Scientist: The site on this putative cold-shock DNA-binding protein mixes exposed phenylalanines with lysines and aspartates. How does a nanobody cover the greasy rings while satisfying the charges beside them?
The target: MPTGTVKFFNEDKGFGFITPENGGTDVFVHVSALQRGGTLKEGQKVSYELGQDRKTGKSKAENVSAL
The starting nanobody: QVQLVESGGGLVQAGGSLRLSCAASGSIDSIDILGWYRQAPGKQRELVAVIYNRRYTSYADSVEGRSTISSDNAKNTVYLQLSSLKPEDTAVYYCNAEDLLRRRSGGDGDYWGQGTQVTVSS

Folding the sequences together gives this model.
């Protein structure tokens, strides 16, 4: 199960990026992917699943949970 | 709607530099994520660089330390500076813009340019 740290989160626009714990390219996260709702904070540790936007093919985080 | 036009590509020798420009037909002030992708022959399109929140940047490992993405909102333009170019950087480079508020149901706020060819000779 991938884990990472929130690099930043823009609460007004509802998005941010996650730095994967084991390296690799930062992963986009939208607030709608949070399993319990709410928001994220810079430095928050999270678990997530790596998904793909079906229309654009871009990677994104899904089922994101605070740790 | 925003239309994007890339320029600045071309043929360059290995070790050289290029600055790619992406001119937008509309204001990019409301655009959440601006980026550059590339597609080499026989490969999938891949992220090169992204700038988000007008401040934070992220780069693919293959170009980190050799590239800089920036935007100039007054000129409605996104730039990608590439240096220390290698033959493996040869690809069509695409500008991308995402307006997340407009893209709530997926797809409507995701804009792509037509691409500019970068060819790096050995």
């Amino acid at each position: 199960m991938p884990t990472g740290t929130v690099k930043f989160f823009n609460e007004d626009k509802g998005f941010g990026f996650i730095t994967p714990e084991n390296g690799g390219t930062d992963v986009f996260v939208h607030v709608s992917a949070l399993q319990r709702g709410g928001t994220l904070k810079e430095g928050q540790k999270v678990s997530y699943e790596l998904g793909q936007d079906r229309k654009t093919g871009k990677s994104k985080a899904e089922n994101v949970s605070a740790l | 709607q925003v239309q994007l036009v890339e320029s600045g590509g071309g043929l360059v020798q290995a070790g050289g530099s290029l600055r790619l420009s992406c001119a937008a037909s509309g204001s990019i002030d409301s655009i959440d994520i601006l980026g550059w992708y590339r597609q080499a022959p026989g490969k999938q399109r891949e992220l090169v660089a992204v700038i988000y929140n007008r401040r934070y940047t992220s780069y693919a490992d293959s170009v980190e330390g050799r590239s800089t993405i920036s935007s100039d909102n007054a000129k409605n333009t996104v730039y990608l500076q590439l240096s220390s170019l290698k033959p493996e950087d040869t690809a069509v480079y695409y500008c991308n813009a995402e307006d997340l508020l407009r893209r709530r149901s997926g797809g409507d706020g995701d804009y792509w340019g037509q691409g500019t060819q970068v060819t790096v000779s050995s």

Colleague: Every structure and outcome here is a prediction, with no measured affinity behind it. Numbering runs sequentially along each chain, not by an antibody scheme.

Scientist: In CDR1, binder D32 lies against target K13 and F15, forming a salt bridge with the lysine. Does D32W gain affinity?

Colleague: No, predicted affinity falls, and no reliable pose emerges. Tryptophan cannot keep that bridge and may be too bulky. We keep the starting design.

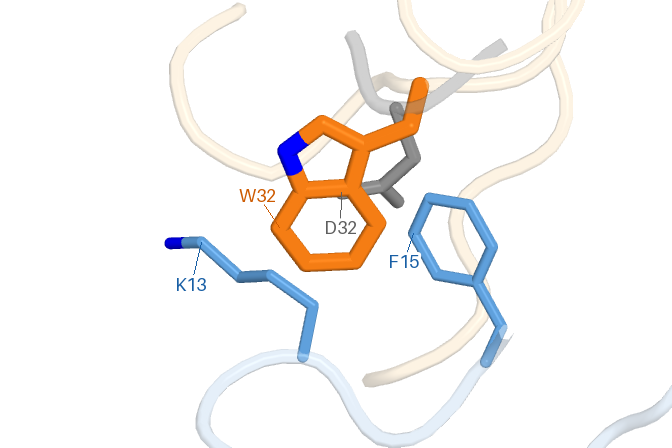
D32W beside target K13 and F15, with the old side chain gray, the new one orange and target residues blue. Here and below, any dashes link polar atoms that lie close in one sampled model; the description keeps to bonds found in a majority of the models.

Scientist: Binder R104, in CDR3, has no lasting target contact. Is R104Y likely to hurt?

Colleague: No, it should help greatly, and it becomes the working design. The tyrosine rests on target F28 and H30, probably supplying ring packing that the flexible arginine does not. Binder Y52 also gains a hydrogen bond to target D26.

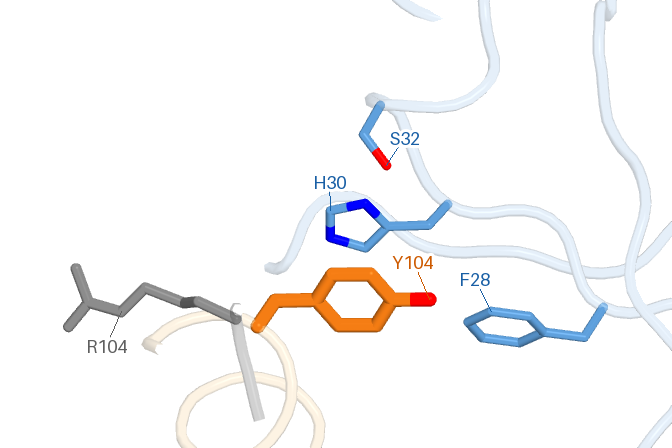
R104Y with target F28, H30 and S32.

Scientist: Binder I33 covers target F15, F17 and F28. In CDR2, N53 touches target F8, and S58 hydrogen-bonds to target D26's backbone. Is I33E+N53S+S58D an upgrade?

Colleague: No, a large predicted downgrade. The pose shifts: E33 only grazes target K55 and T56, S53 grazes target N10 and F15, and D58 pairs with target K58. Charge probably suits the phenylalanine patch poorly, though any of the changes could contribute.

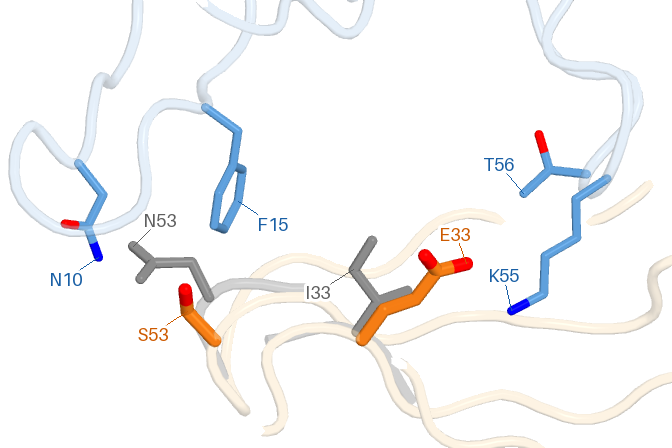
I33E and N53S with target N10, F15, K55 and T56.

Scientist: Binder I33 and Y104 both touch target F28. Does I33F+Y104V raise affinity?

Colleague: No, predicted affinity drops sharply, with no dependable pose. Phenylalanine may crowd the patch, or valine may fall short of the tyrosine's partners.

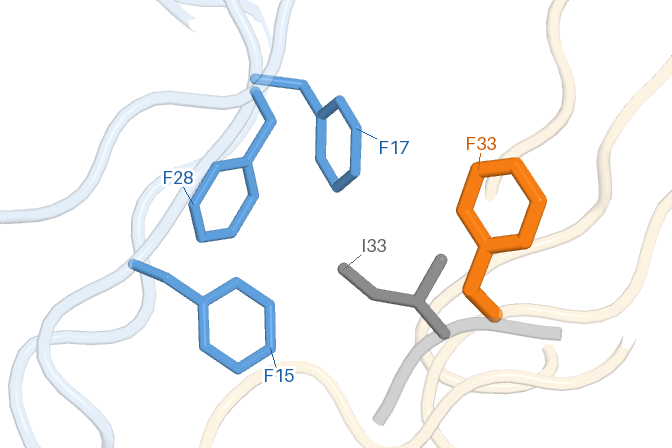
I33F with target F15, F17 and F28.

Scientist: In CDR3, binder D110 touches target T56 and pairs with target K58. Would changing it along with I33, as I33V+D110H, hurt?

Colleague: Yes, it likely hurts badly, and the binding mode is uncertain. Valine offers the rings less surface and histidine gives up the negative charge, so either could be responsible.

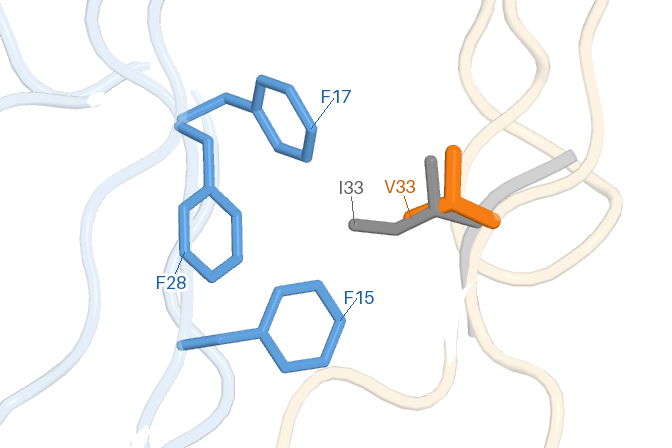
I33V with target F15, F17 and F28.

Scientist: In CDR2, binder Y59 only brushes target T25. Is I33V+Y59E an upgrade?

Colleague: No, a steep downgrade in the predictions. E59 still brushes that threonine, but V33 has no stable target contact. That suggests isoleucine's extra carbon matters, although valine is not tested alone.

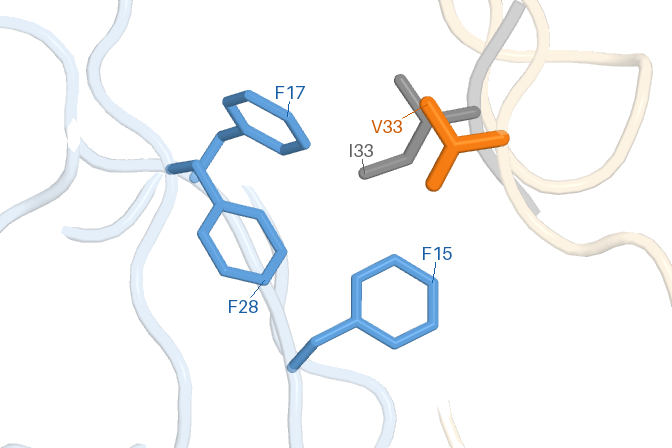
I33V, from the mutant that includes Y59E, with target F15, F17 and F28.

Scientist: Neither binder V50, in CDR2, nor L101, in CDR3, touches the target consistently. Does V50M+L101V gain affinity?

Colleague: Yes, predicted affinity improves, and this is now the working design. M50 reaches target F17 and D26, while V101 meets target K13, against which binder D32 no longer packs. Methionine's length plausibly fills a gap, but the credit belongs to the pair.

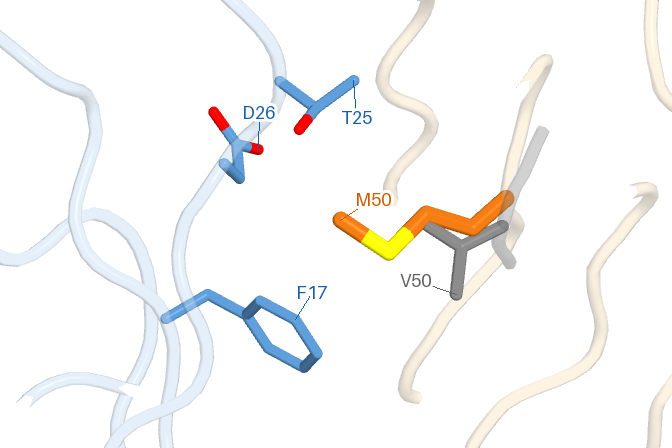
V50M with target F17, T25 and D26.

Scientist: In CDR3, binder N96 hydrogen-bonds to target K58. Is N96I likely to weaken binding?

Colleague: Yes, it is expected to weaken it greatly. Isoleucine hardly reaches the lysine and cannot accept its hydrogen bond. Binder W112 loses that lysine too, and I33 loses target F28, so the asparagine may steady a wider area.

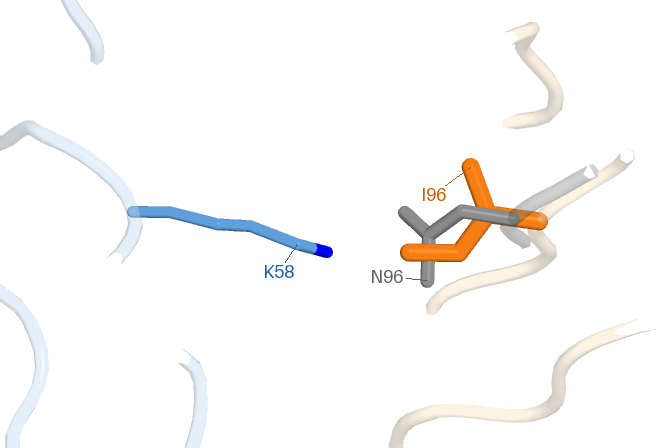
N96I with target K58.

Scientist: Binder Y52 touches target K7, F8 and F17 and hydrogen-bonds to target D26. N53 lies on target F8, and Y59 skims target G24 and T25. Is Y52F+N53R+Y59D an upgrade?

Colleague: No, a major predicted downgrade. F52 sits among the phenylalanines without the hydrogen bond, R53 brings positive charge near target K13, and D59 drops out of contact. Repulsion and the missing hydroxyl are both suspects.

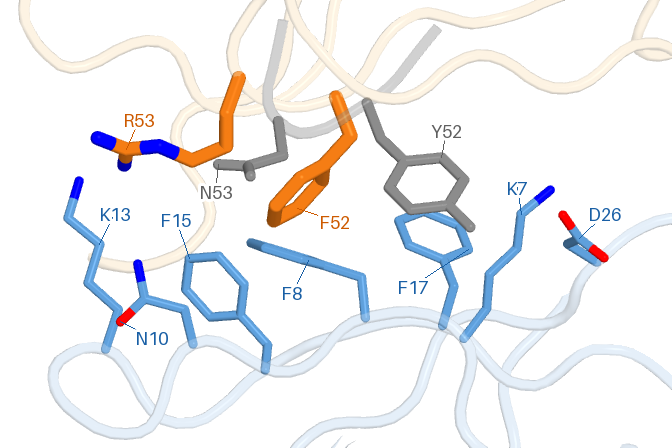
Y52F and N53R with target K7, F8, N10, K13, F15, F17 and D26.

Scientist: Given binder Y59's faint contact with target G24 and T25, does Y59F improve affinity?

Colleague: No, predicted affinity is essentially unchanged, so the working design keeps tyrosine. Phenylalanine skims the same residues, suggesting the hydroxyl adds little.

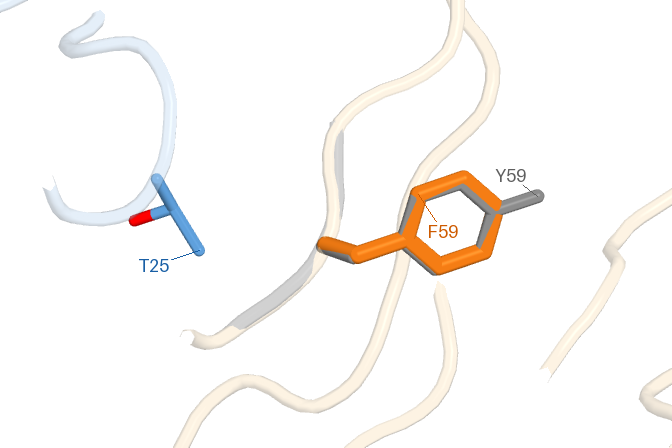
Y59F with target T25.

Scientist: In CDR3, binder L100 sits on target F15 and F28. Would L100I hurt?

Colleague: No, it should actually help, and it joins the working design. Isoleucine keeps both partners, and binder D32 packs against target K13 again. Branching nearer the backbone may seat the loop better, though the contacts alone don't establish that.

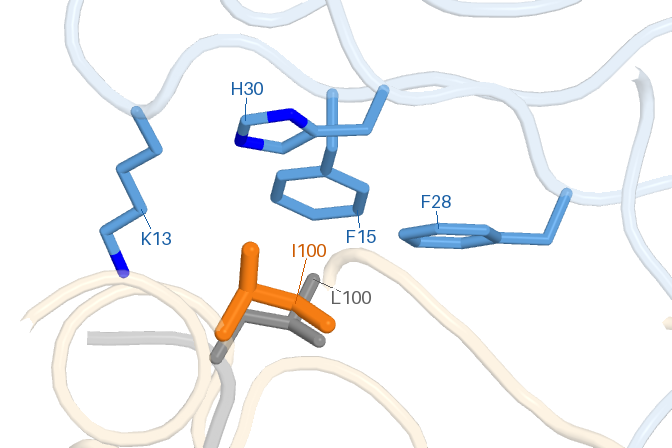
L100I with target K13, F15, F28 and H30.

Scientist: Binder Y52 still spans target K7, F8, F17 and D26. In CDR2, T57's backbone hydrogen-bonds to target K7, while G106, in CDR3, has no regular partner. Is Y52E+T57H+G106R an upgrade?

Colleague: Yes, a predicted upgrade, and the new working design. E52 forms a salt bridge with target K7 and still touches the other partners, despite sharing D26's charge. H57 keeps the backbone bond, R106 makes no sustained contact, and binder N53 gains a hydrogen bond to target N10. The bridge may outweigh the repulsion, but no change is isolated.

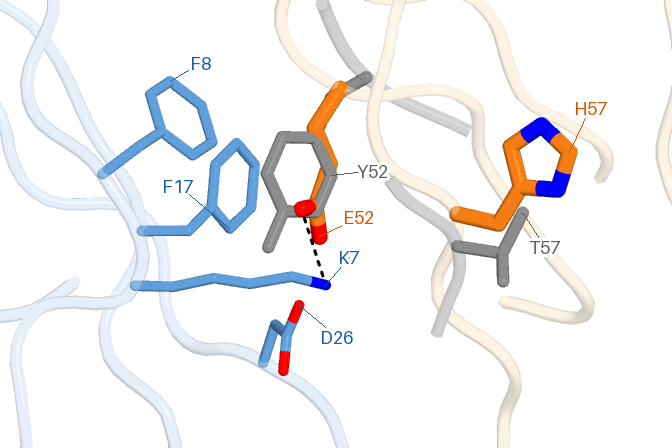
Y52E and T57H with target K7, F8, F17 and D26.

Scientist: Besides that bond to target N10, binder N53 now touches target F8 and F15. Does N53R alone gain affinity?

Colleague: No, computed affinity falls steeply. Arginine loses those contacts and again approaches target K13, while binder E52 loses its bridge to target K7. A long, positive side chain seems ill suited beside that lysine.

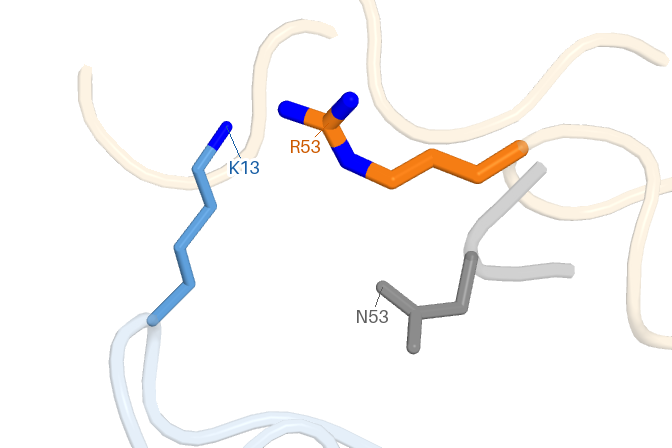
N53R with target K13.

Scientist: Binder Y56, in CDR2, lies on target K7 and F8. R103, in CDR3, pairs with target D53, and Y104 covers target F28 and H30. Would Y56V+R103Y+Y104D hurt?

Colleague: Yes, it likely hurts severely, leaving no trustworthy pose. Aromatic packing and a charge pair are removed together, so the blame cannot be divided.

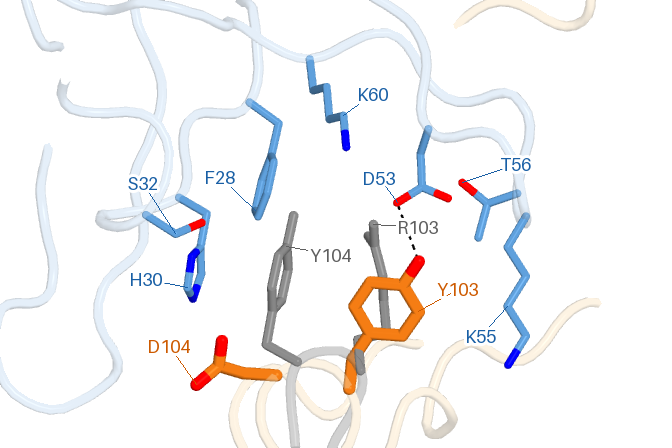
Y104D and R103Y with target F28, H30, S32, D53, K55, T56 and K60.

Scientist: Binder I33 still lies across target F15, F17 and F28. Is I33N an upgrade?

Colleague: No, a large predicted downgrade, with no convincing pose. Asparagine is similar in size but polar, so this lone change suggests the rings need a hydrophobic partner here.

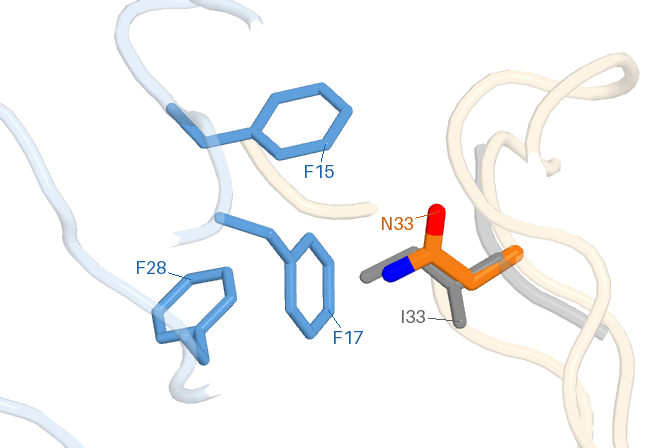
I33N with target F15, F17 and F28.

Scientist: In CDR3, binder E98 rests against target K58 and forms a salt bridge with it. Does E98V raise affinity?

Colleague: No, predicted affinity is much lower. Valine keeps no target contact, and binder D110 slips off target T56. The lysine probably needs glutamate's reach and charge.

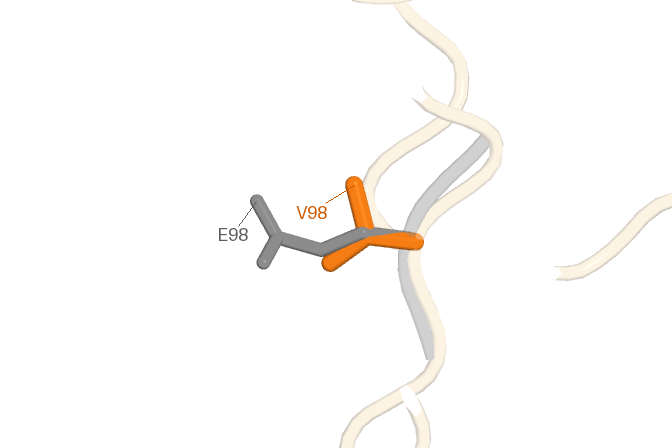
Close-up of E98V, with no target residue drawn.

Scientist: With binder Y104 against target F28 and H30, is Y104P likely to hurt?

Colleague: Yes, it likely does. Proline only grazes target H30, and binder R103 loses its bridge to target D53, although R106 moves onto target F28. Losing the aromatic ring and constraining the loop may both matter, so tyrosine stays.

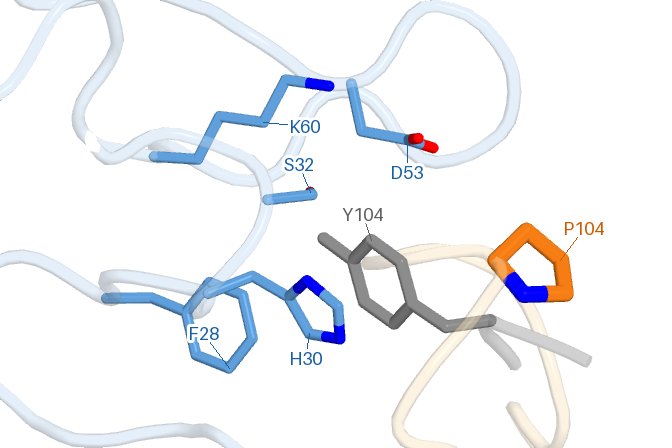
Y104P with target F28, H30, S32, D53 and K60.

Scientist: Which design comes out best overall?

Colleague: The one carrying V50M+Y52E+T57H+L100I+L101V+R104Y+G106R. It is predicted to bind far better than the start, with a confidently modelled interface.
Its sequence: QVQLVESGGGLVQAGGSLRLSCAASGSIDSIDILGWYRQAPGKQRELVAMIENRRYHSYADSVEGRSTISSDNAKNTVYLQLSSLKPEDTAVYYCNAEDIVRRYSRGDGDYWGQGTQVTVSS

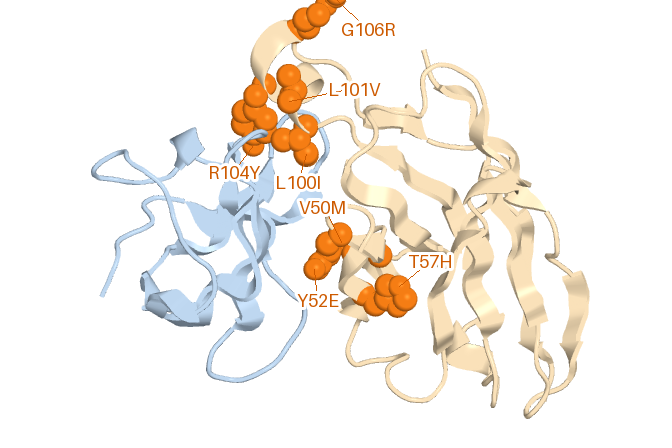
The final complex, with the target pale blue, the binder pale orange and side chains that differ from the start as orange spheres.

Scientist: So what does this target want from a binder?

Colleague: The predictions favor hydrophobic cover for its phenylalanines: isoleucine at binder positions 33 and 100, and tyrosine at 104 against target F28 and H30. Around that, they favor polar partners for its lysines: binder D32 for target K13, and binder N96 and E98 for target K58. Binder N53 suits the spot beside target N10. Binder M50 on target F17, E52 at target K7, R103 at target D53 and D110 at target K58 look useful, but are only tested alongside other changes.

The predictions argue against polar residues at binder position 33, arginine at 53, proline at 104, and trading the lysines' polar partners for hydrophobic ones.